Mutations in a minibinder against a Pseudomonas response regulator

The starting design was a 63-residue minibinder that rested three helices against a Pseudomonas response regulator, or possibly one domain of that protein. Nothing here was measured: all structures and effects are computed predictions.

Target: MKKLADTVLILDDEPIFLDWLQDFVESRGFKTKFVTSLPQGHAEISQTQYAALLVDLNVPSSADIDERIKTRDPLYKEFRGLFLASEARNKGYPAANVVIYSVHADERLIPICKRLGVDHIAKGRPHLLKAKLNSIFSKIKD

Starting design: MTRRERRRARLEVFRAALATGDYSEALPFIRYVFPESDPKTLRSQLRTYLEDMEELDRSLARQ

In silico complex, binder last:
């Protein structure tokens, strides 16, 4: 398994809206890598362990991944990004380093994120994601 | 155009939307960032977002 301790993997299908995040991550001495679909993100985490993973919930999927989602909690079908977060946790990503970053405020996400051990941060408050990433980066440096 | 220039241009679109009440140009970003809500909540959310982004710009300029 390849390890990129200096790179944050970001699954989001509209990365142009995250220019601020790219600038912030770079200002801390880290790099960003964007993937825009679940198959791309799944391939990345299967080959490489990144410093952190940020996951949007509403992203393009594939027929193969949709079949794997069918047997899970129905909420995975509604919020497909949960699949990548779940897969990353299964591959040994620390819970603190996997973050759901989305527009959605659905309370049904709370118990699923709690079971996965991952934080859910709203896109409308950039300072919350900034604080979370600062915490992650400081621990990597330790 | 740099990421910084694009970000600042987008913030100006948001400032204009708050000042005029016309969200049409900002709407794709608003839908990307905020859950659907009433107009009063949206205005409050956008003001808070702008405050966060202005602080980010100040922080980046200090390095």
């Amino acid at each position: 398994m390849k390890k990129l301790a200096d790179t944050v993997l970001i699954l989001d299908d509209e990365p142009i809206f995250l220019d601020w995040l790219q600038d912030f991550v770079e200002s801390r001495g880290f790099k960003t890598k964007f993937v825009t679909s679940l198959p791309q993100g799944h391939a990345e985490i299967s080959q490489t362990q990144y410093a952190a993973l940020l996951v949007d919930l509403n992203v393009p999927s594939s027929a193969d991944i949709d079949e794997r989602i069918k047997t899970r909690d129905p909420l995975y079908k509604e919020f497909r990004g949960l699949f990548l977060a779940s897969e990353a946790r299964n591959k040994g990503y620390p819970a603190a380093n996997v973050v759901i970053y989305s527009v959605h405020a659905d309370e049904r996400l709370i118990p699923i994120c709690k079971r996965l051990g991952v934080d859910h941060i709203a896109k409308g408050r950039p300072h919350l994601l900034k604080a979370k990433l600062n915490s992650i980066f400081s621990k990597i440096k330790d | 155009m740099t990421r910084r220039e694009r970000r600042r241009a987008r913030l100006e679109v948001f400032r204009a939307a708050l000042a005029t009440g016309d969200y049409s140009e900002a709407l794709p970003f608003i839908r990307y960032v905020f859950p659907e809500s009433d107009p009063k909540t949206l205005r409050s959310q956008l003001r808070t977002y702008l405050e966060d982004m202005e602080e980010l710009d100040r922080s980046l300029a200090r390095q």

In the binder's first helix, Arg3, Arg6 and Arg7 formed salt bridges with an acidic stretch of target helix comprising Asp19, Asp23 and Glu26. The second helix placed Phe29 and Tyr32 against the target's Phe17, while the third reached the target's Trp20 and the segment from Gly124 to His127. Each new design was made by mutating the best binder so far, called the incumbent, and was compared with it.

With Arg3 to Ala, the predicted affinity for the target fell. The arginine had bridged to the target's Asp23 and Glu26 and lain against Asp19 and Gln22. Alanine kept only the contact with Asp19. Removing a long, positive side chain from this acidic surface probably explains the loss, and the starting design remained the incumbent.

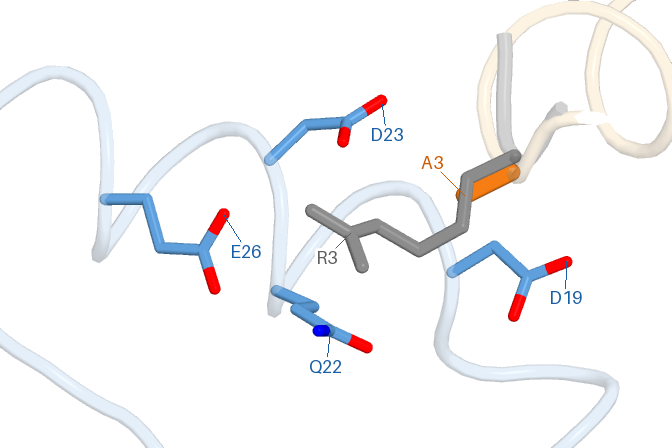
Arg3 to Ala beside the target's Asp19, Gln22, Asp23 and Glu26, with the old side chain gray, the new one orange and target residues blue. The close-ups each come from a single predicted structure, whose polar contacts are dashed; only those that persist from model to model count as bonds in the text.

Once the binder acquired Phe34 to Ser, the complex was expected to be less stable. This loop phenylalanine had covered the target's Gly124, whereas serine only grazed Val103, and the bridge from the binder's Arg6 to the target's Asp19 also disappeared. Glycine leaves backbone exposed, which a broad ring can plausibly cover better than a small polar group. Phe34 was kept.

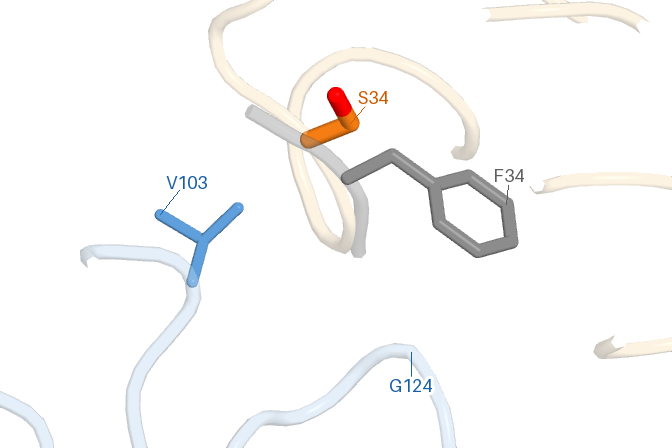
Phe34 to Ser, shown with the target's Val103 and Gly124.

All told, the Tyr32 to Asp variant was predicted to bind more weakly. Tyrosine had hydrogen bonded to the target's Asp12 and Lys123 while also touching Glu14, Phe17 and Leu18. Of these contacts, aspartate retained only Phe17, and it brought a negative charge close to Glu14. Both lost contact and repulsion may have contributed, and the mutation was dropped.

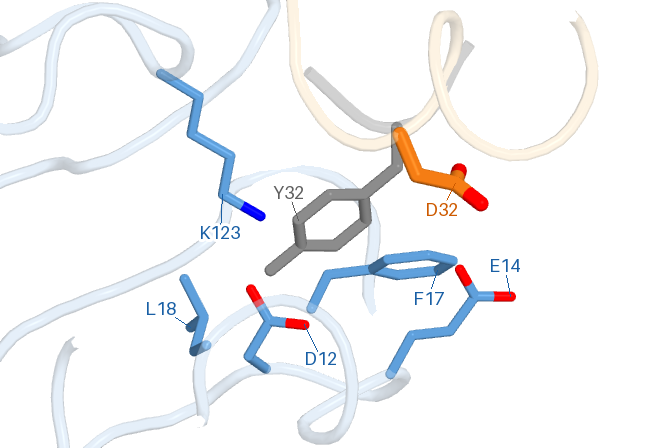
Tyr32 to Asp among the target's Asp12, Glu14, Phe17, Leu18 and Lys123.

Relative to the incumbent, Phe29 to Leu together with Leu60 to Lys made a far poorer predicted binder, and the pair was rejected. Phe29 had rested on the target's Phe17, and Leu60 had only brushed Asp23, Phe24 and Ser27. The variant could not be placed reliably on the target, so there were no new contacts to interpret, and neither mutation could be blamed alone.

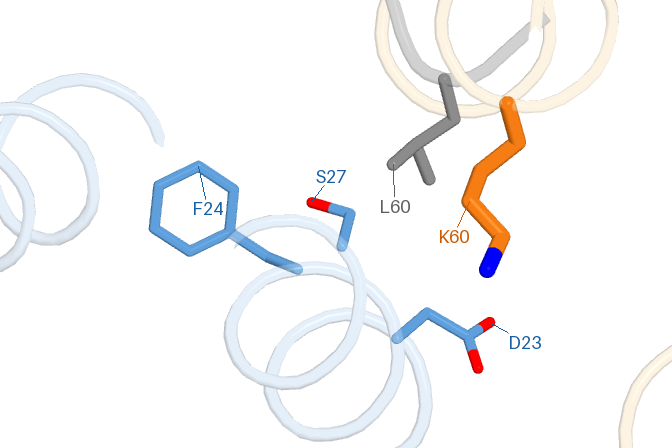
Leu60 to Lys, shown with the target's Asp23, Phe24 and Ser27.

When Phe29 to Asn was introduced, modelled binding held about steady. Asparagine still touched the target's Phe17, suggesting that an aromatic ring was not essential here. Elsewhere, the binder's Val33 gained a backbone hydrogen bond with the target's Gly124, while its Arg6 and Tyr32 lost their links to Asp19 and Asp12, respectively. The incumbent stayed.

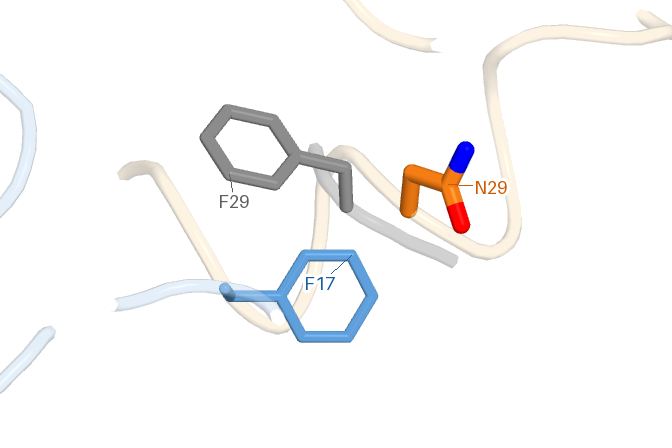
Phe29 to Asn next to the target's Phe17.

Applied to this binder, Arg7 to Met was predicted to be roughly neutral. Methionine gave up the salt bridge with the target's Asp23 but still lay against Trp20, as the arginine had. The binder's Arg4 also gained a backbone hydrogen bond to Asp23. A long side chain reaching the tryptophan may have mattered more than its charge. The mutation was not carried forward.

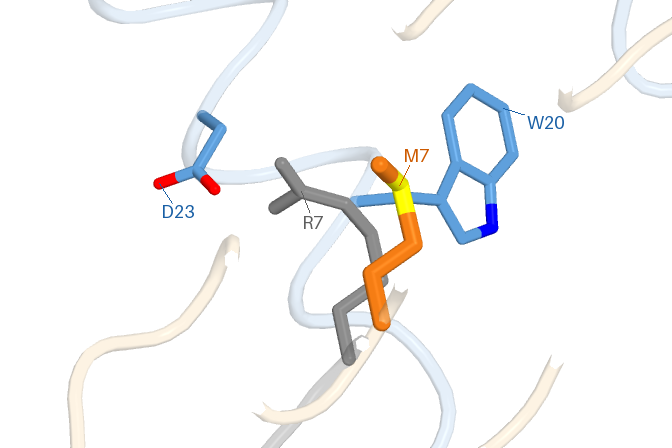
Arg7 to Met, shown with the target's Trp20 and Asp23.

With Arg3 to Ile, the computed affinity dropped. Like alanine, isoleucine touched only the target's Asp19, losing Gln22 and the bridges to Asp23 and Glu26. The binder's Arg4 picked up a bridge to Asp23, apparently without making up the difference. Extra nonpolar bulk therefore seemed no substitute for the reach and charge of Arg3, which was retained.

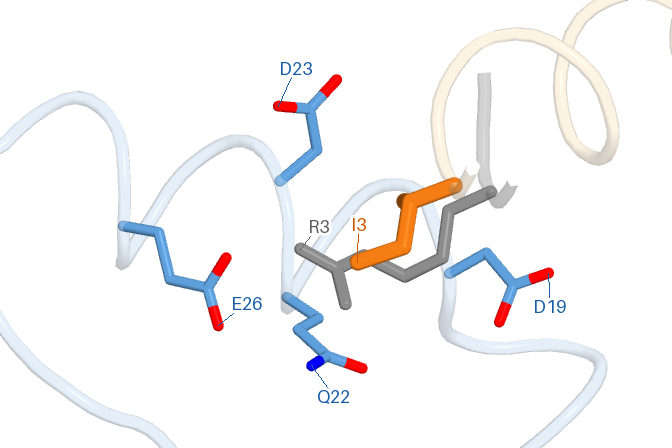
Arg3 to Ile beside the target's Asp19, Gln22, Asp23 and Glu26.

Given both Phe34 to Ala and Leu60 to Arg, the binder was expected to form a much less stable complex. No trustworthy arrangement on the target emerged. Losing the ring over the target's Gly124 would fit the earlier serine result, but this was also another design with a positive charge replacing Leu60 near the target's Phe24. The two effects could not be separated, and both mutations were discarded.

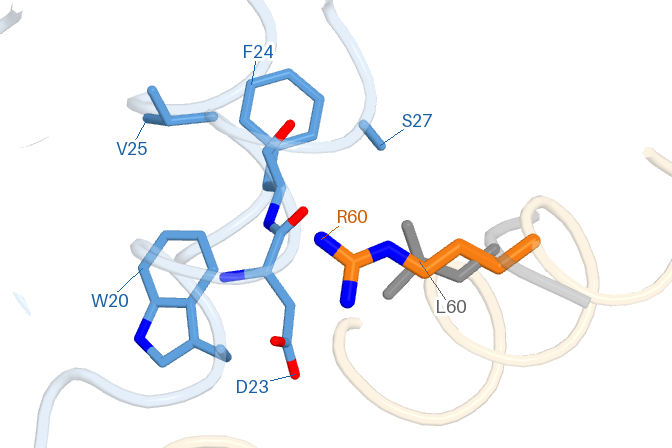
Leu60 to Arg, with the variant laid onto the earlier design's pose, near the target's Trp20, Asp23, Phe24, Val25 and Ser27.

Overall, the variant with Leu56 to Ile and Ser59 to Glu was predicted to bind more strongly. Leu56 had touched the target's Trp20 and Phe24; isoleucine kept Trp20 and exchanged Phe24 for Pro126 and Lys130. Ser59 had scarcely reached that lysine, whereas glutamate formed a salt bridge with it. The binder's Gln63 also gained a hydrogen bond to the target's Ser27. Either the altered packing or the new charge pair could have helped, and both mutations entered the new incumbent.

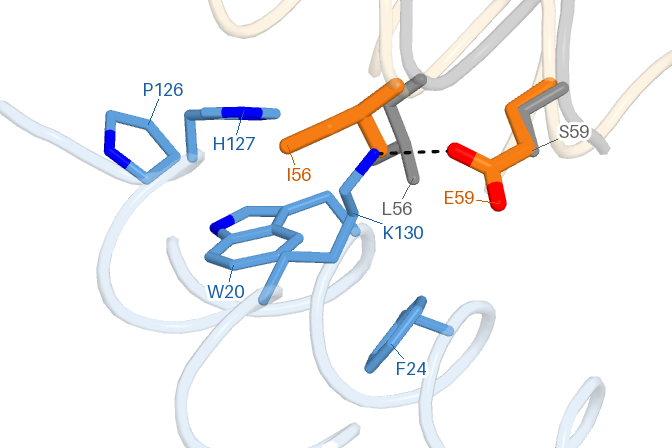
Leu56 to Ile and Ser59 to Glu, shown with the target's Trp20, Phe24, Pro126, His127 and Lys130.

Against that incumbent, Val33 to Ala made a better predicted binder and was carried forward. Both side chains touched the target's Lys123. The binder's Arg10 gained contact with the target's Phe17 and a hydrogen bond to the backbone of Ile16, while Tyr32 lost its Leu18 contact and its hydrogen bond to Lys123. The smaller residue may have let the helices settle differently, but the contacts offer no clear explanation.

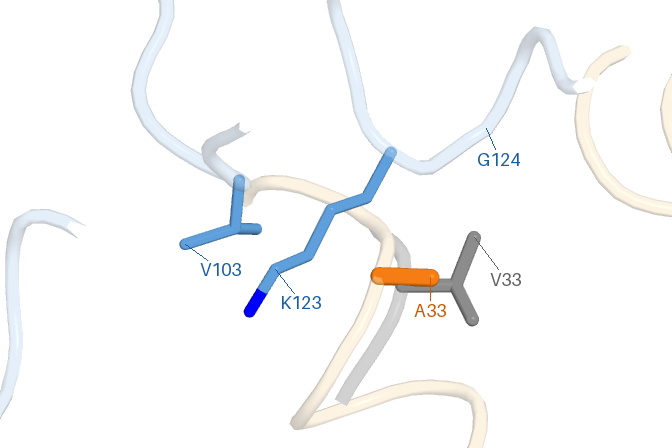
Val33 to Ala near the target's Val103, Lys123 and Gly124.

Introducing Phe29 to Tyr with Leu60 to Ile left modelled binding essentially unchanged. Tyrosine sat on the target's Phe17 as phenylalanine had. Leu60 by then rested on the target's Asp23, and isoleucine extended this to Phe24 and Ser27. The binder's Tyr32 also recovered the contacts it had just lost. These conservative changes were tolerated together, but the added contacts brought no evident benefit, and neither mutation was kept.

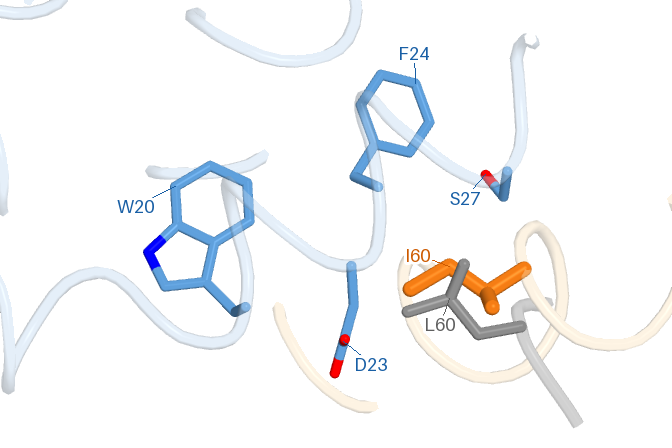
Leu60 to Ile, shown with the target's Trp20, Asp23, Phe24 and Ser27.

Arg6 to Lys was predicted to be about neutral for binding. Arginine had touched the target's Ile16 and bridged to Asp19, while lysine made no lasting contact with the target. That bridge thus appeared dispensable, perhaps because exposed charge pairs compete with water and often contribute little. The incumbent kept Arg6.

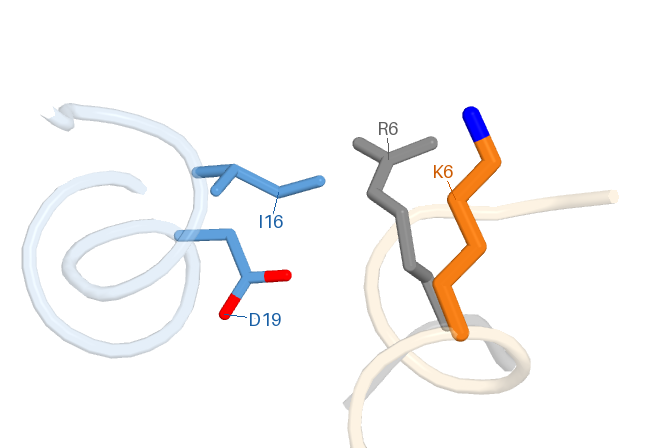
Arg6 to Lys beside the target's Ile16 and Asp19.

With Tyr49 to Phe, the predicted affinity stayed about where it was. Both rings lay over the target's Gly124 and Pro126. The tyrosine hydroxyl had made no hydrogen bond to the target, so the ring probably supplied what this position contributed. The incumbent was unchanged.

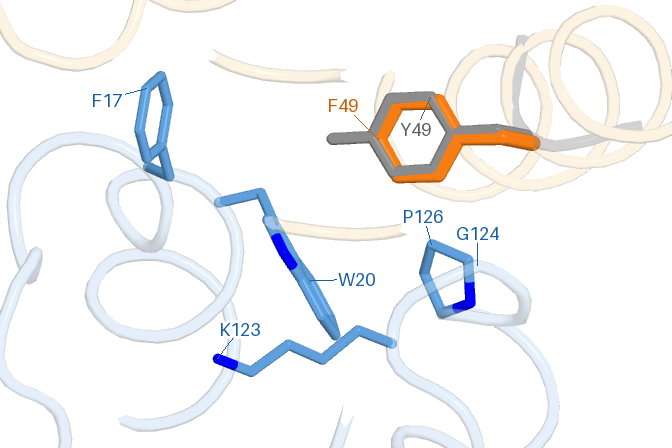
Tyr49 to Phe among the target's Phe17, Trp20, Lys123, Gly124 and Pro126.

When the binder took on Tyr32 to Lys, the computed complex became less stable. Lysine formed a salt bridge with the target's Glu14 but gave up the hydrogen bond to Asp12 and the contacts with Phe17 and Lys123. Since both a negative and a positive replacement had fared worse, the shape and hydrogen bonding of tyrosine seemed more valuable than charge. Tyr32 stayed.

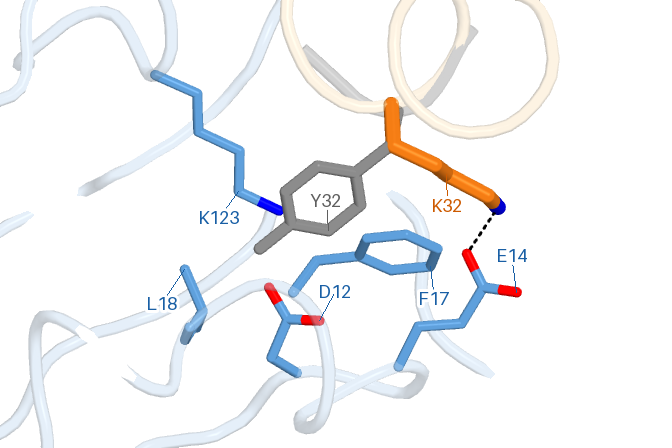
Tyr32 to Lys among the target's Asp12, Glu14, Phe17, Leu18 and Lys123.

Taken together, Phe29 to Tyr and Asp52 to Asn gave a variant predicted to bind far more weakly. Position 29 still touched the target's Phe17. Asp52 had bridged to the target's Arg125, lain against Pro126 and His127, and hydrogen bonded to the His127 backbone. Asparagine contacted and hydrogen bonded only to His127, and the binder's Thr48 lost Arg125 as well. Because Tyr29 had been tolerated alongside Ile60, the missing negative charge was the likelier cause, although it was not tested alone. The pair was set aside.

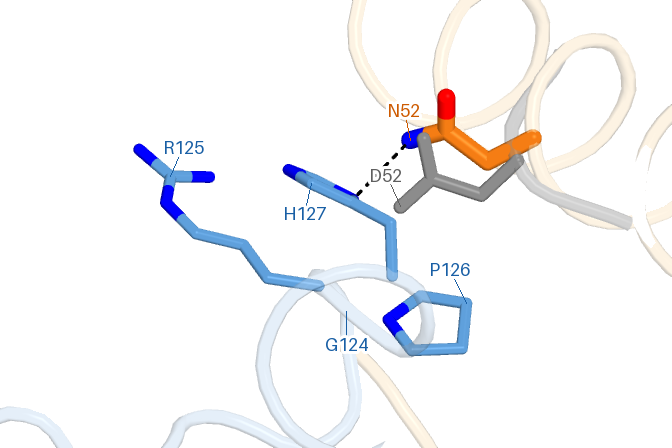
Asp52 to Asn, shown with the target's Gly124, Arg125, Pro126 and His127.

Compared with the incumbent, Phe29 to Tyr with Leu60 to Asn made a much poorer predicted binder and was not adopted. Tyr29 again met the target's Phe17, but Asn60 lost the leucine's contact with Asp23 and only skimmed Phe24 and Lys130. This design differed from the neutral Tyr29 and Ile60 design only at position 60, which pointed to the asparagine. A nonpolar residue may be needed there for the interface or the binder's own helix, consistent with the designs containing Lys60 or Arg60.

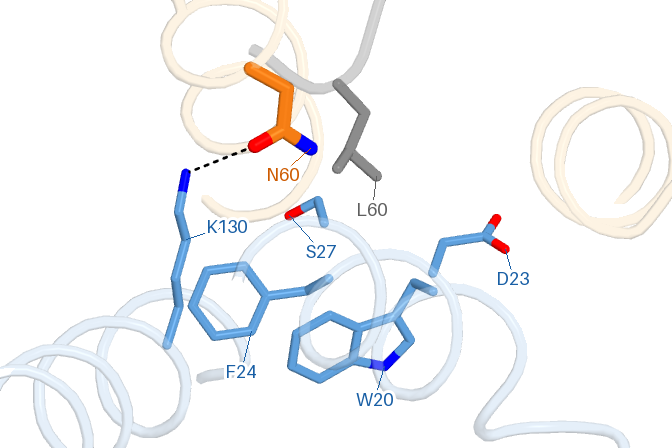
Leu60 to Asn near the target's Trp20, Asp23, Phe24, Ser27 and Lys130.

Introducing Tyr32 to Gln led to looser modelled binding. Glutamine hydrogen bonded to the target's Glu14 and kept contact with Phe17, but it no longer reached Asp12 or Lys123. Like aspartate and lysine, it apparently could not span this mixed polar and nonpolar site as tyrosine did. The incumbent stood.

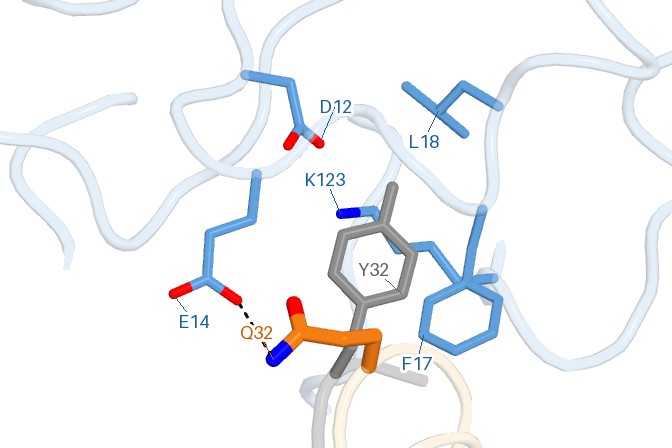
Tyr32 to Gln among the target's Asp12, Glu14, Phe17, Leu18 and Lys123.

Applied to the incumbent, Met53 to Leu was predicted to be beneficial and was adopted. Leucine touched the target's Trp20 and Pro126, just as methionine had. Elsewhere, the binder's Arg3, Arg7 and Pro28 gained contact with the target's Asp23, Asp19 and Phe17, respectively, while Arg6 lost Ile16 and Arg10 lost Phe17. A branched, less flexible side chain may have suited this nonpolar patch better, though the unchanged partners leave the reason uncertain.

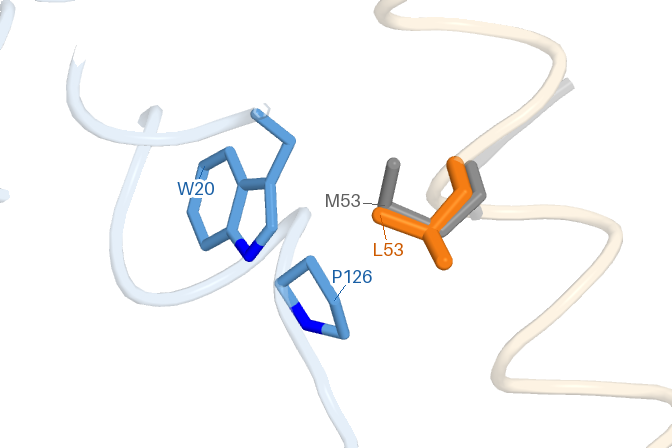
Met53 to Leu, shown with the target's Trp20 and Pro126.

The best design overall combined Val33 to Ala, Met53 to Leu, Leu56 to Ile and Ser59 to Glu. It was predicted to bind far better than the starting design, and its interface was modelled with confidence.

Final design: MTRRERRRARLEVFRAALATGDYSEALPFIRYAFPESDPKTLRSQLRTYLEDLEEIDRELARQ

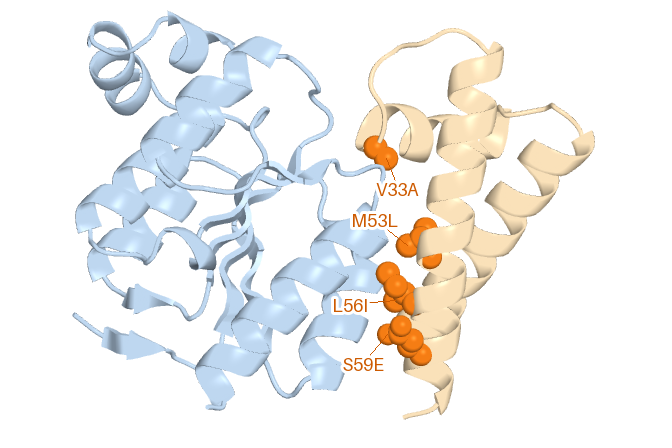
The whole final complex, with the target pale blue, the binder pale orange and the side chains that differ from the start as orange spheres.

For this target, the predictions favored a nonpolar center flanked by matched charges. The binder's Leu53 and Ile56 covered the target's Trp20 and Pro126, and Phe34 covered Gly124. Tyrosine was preferred at binder position 32, reaching the target's Asp12, Phe17 and Lys123 at once, with alanine preferred to valine beside it at 33. Around the edge, the favored pairings were the binder's Arg3 with the target's Asp23 and Glu26 and, probably, Asp52 with Arg125. The binder's Glu59 bridged to the target's Arg28 and Lys130 in the final model, though its predicted benefit was never separated from that of Ile56.

The predictions allowed latitude at binder positions 6, 7 and 29 and accepted either tyrosine or phenylalanine at 49. They argued against short nonpolar residues at 3, smaller polar or charged replacements at 32 and small residues at 34. On evidence from paired mutations, they also favored keeping a negative charge at 52 and leucine or isoleucine at 60, avoiding polar or positive side chains at the latter position.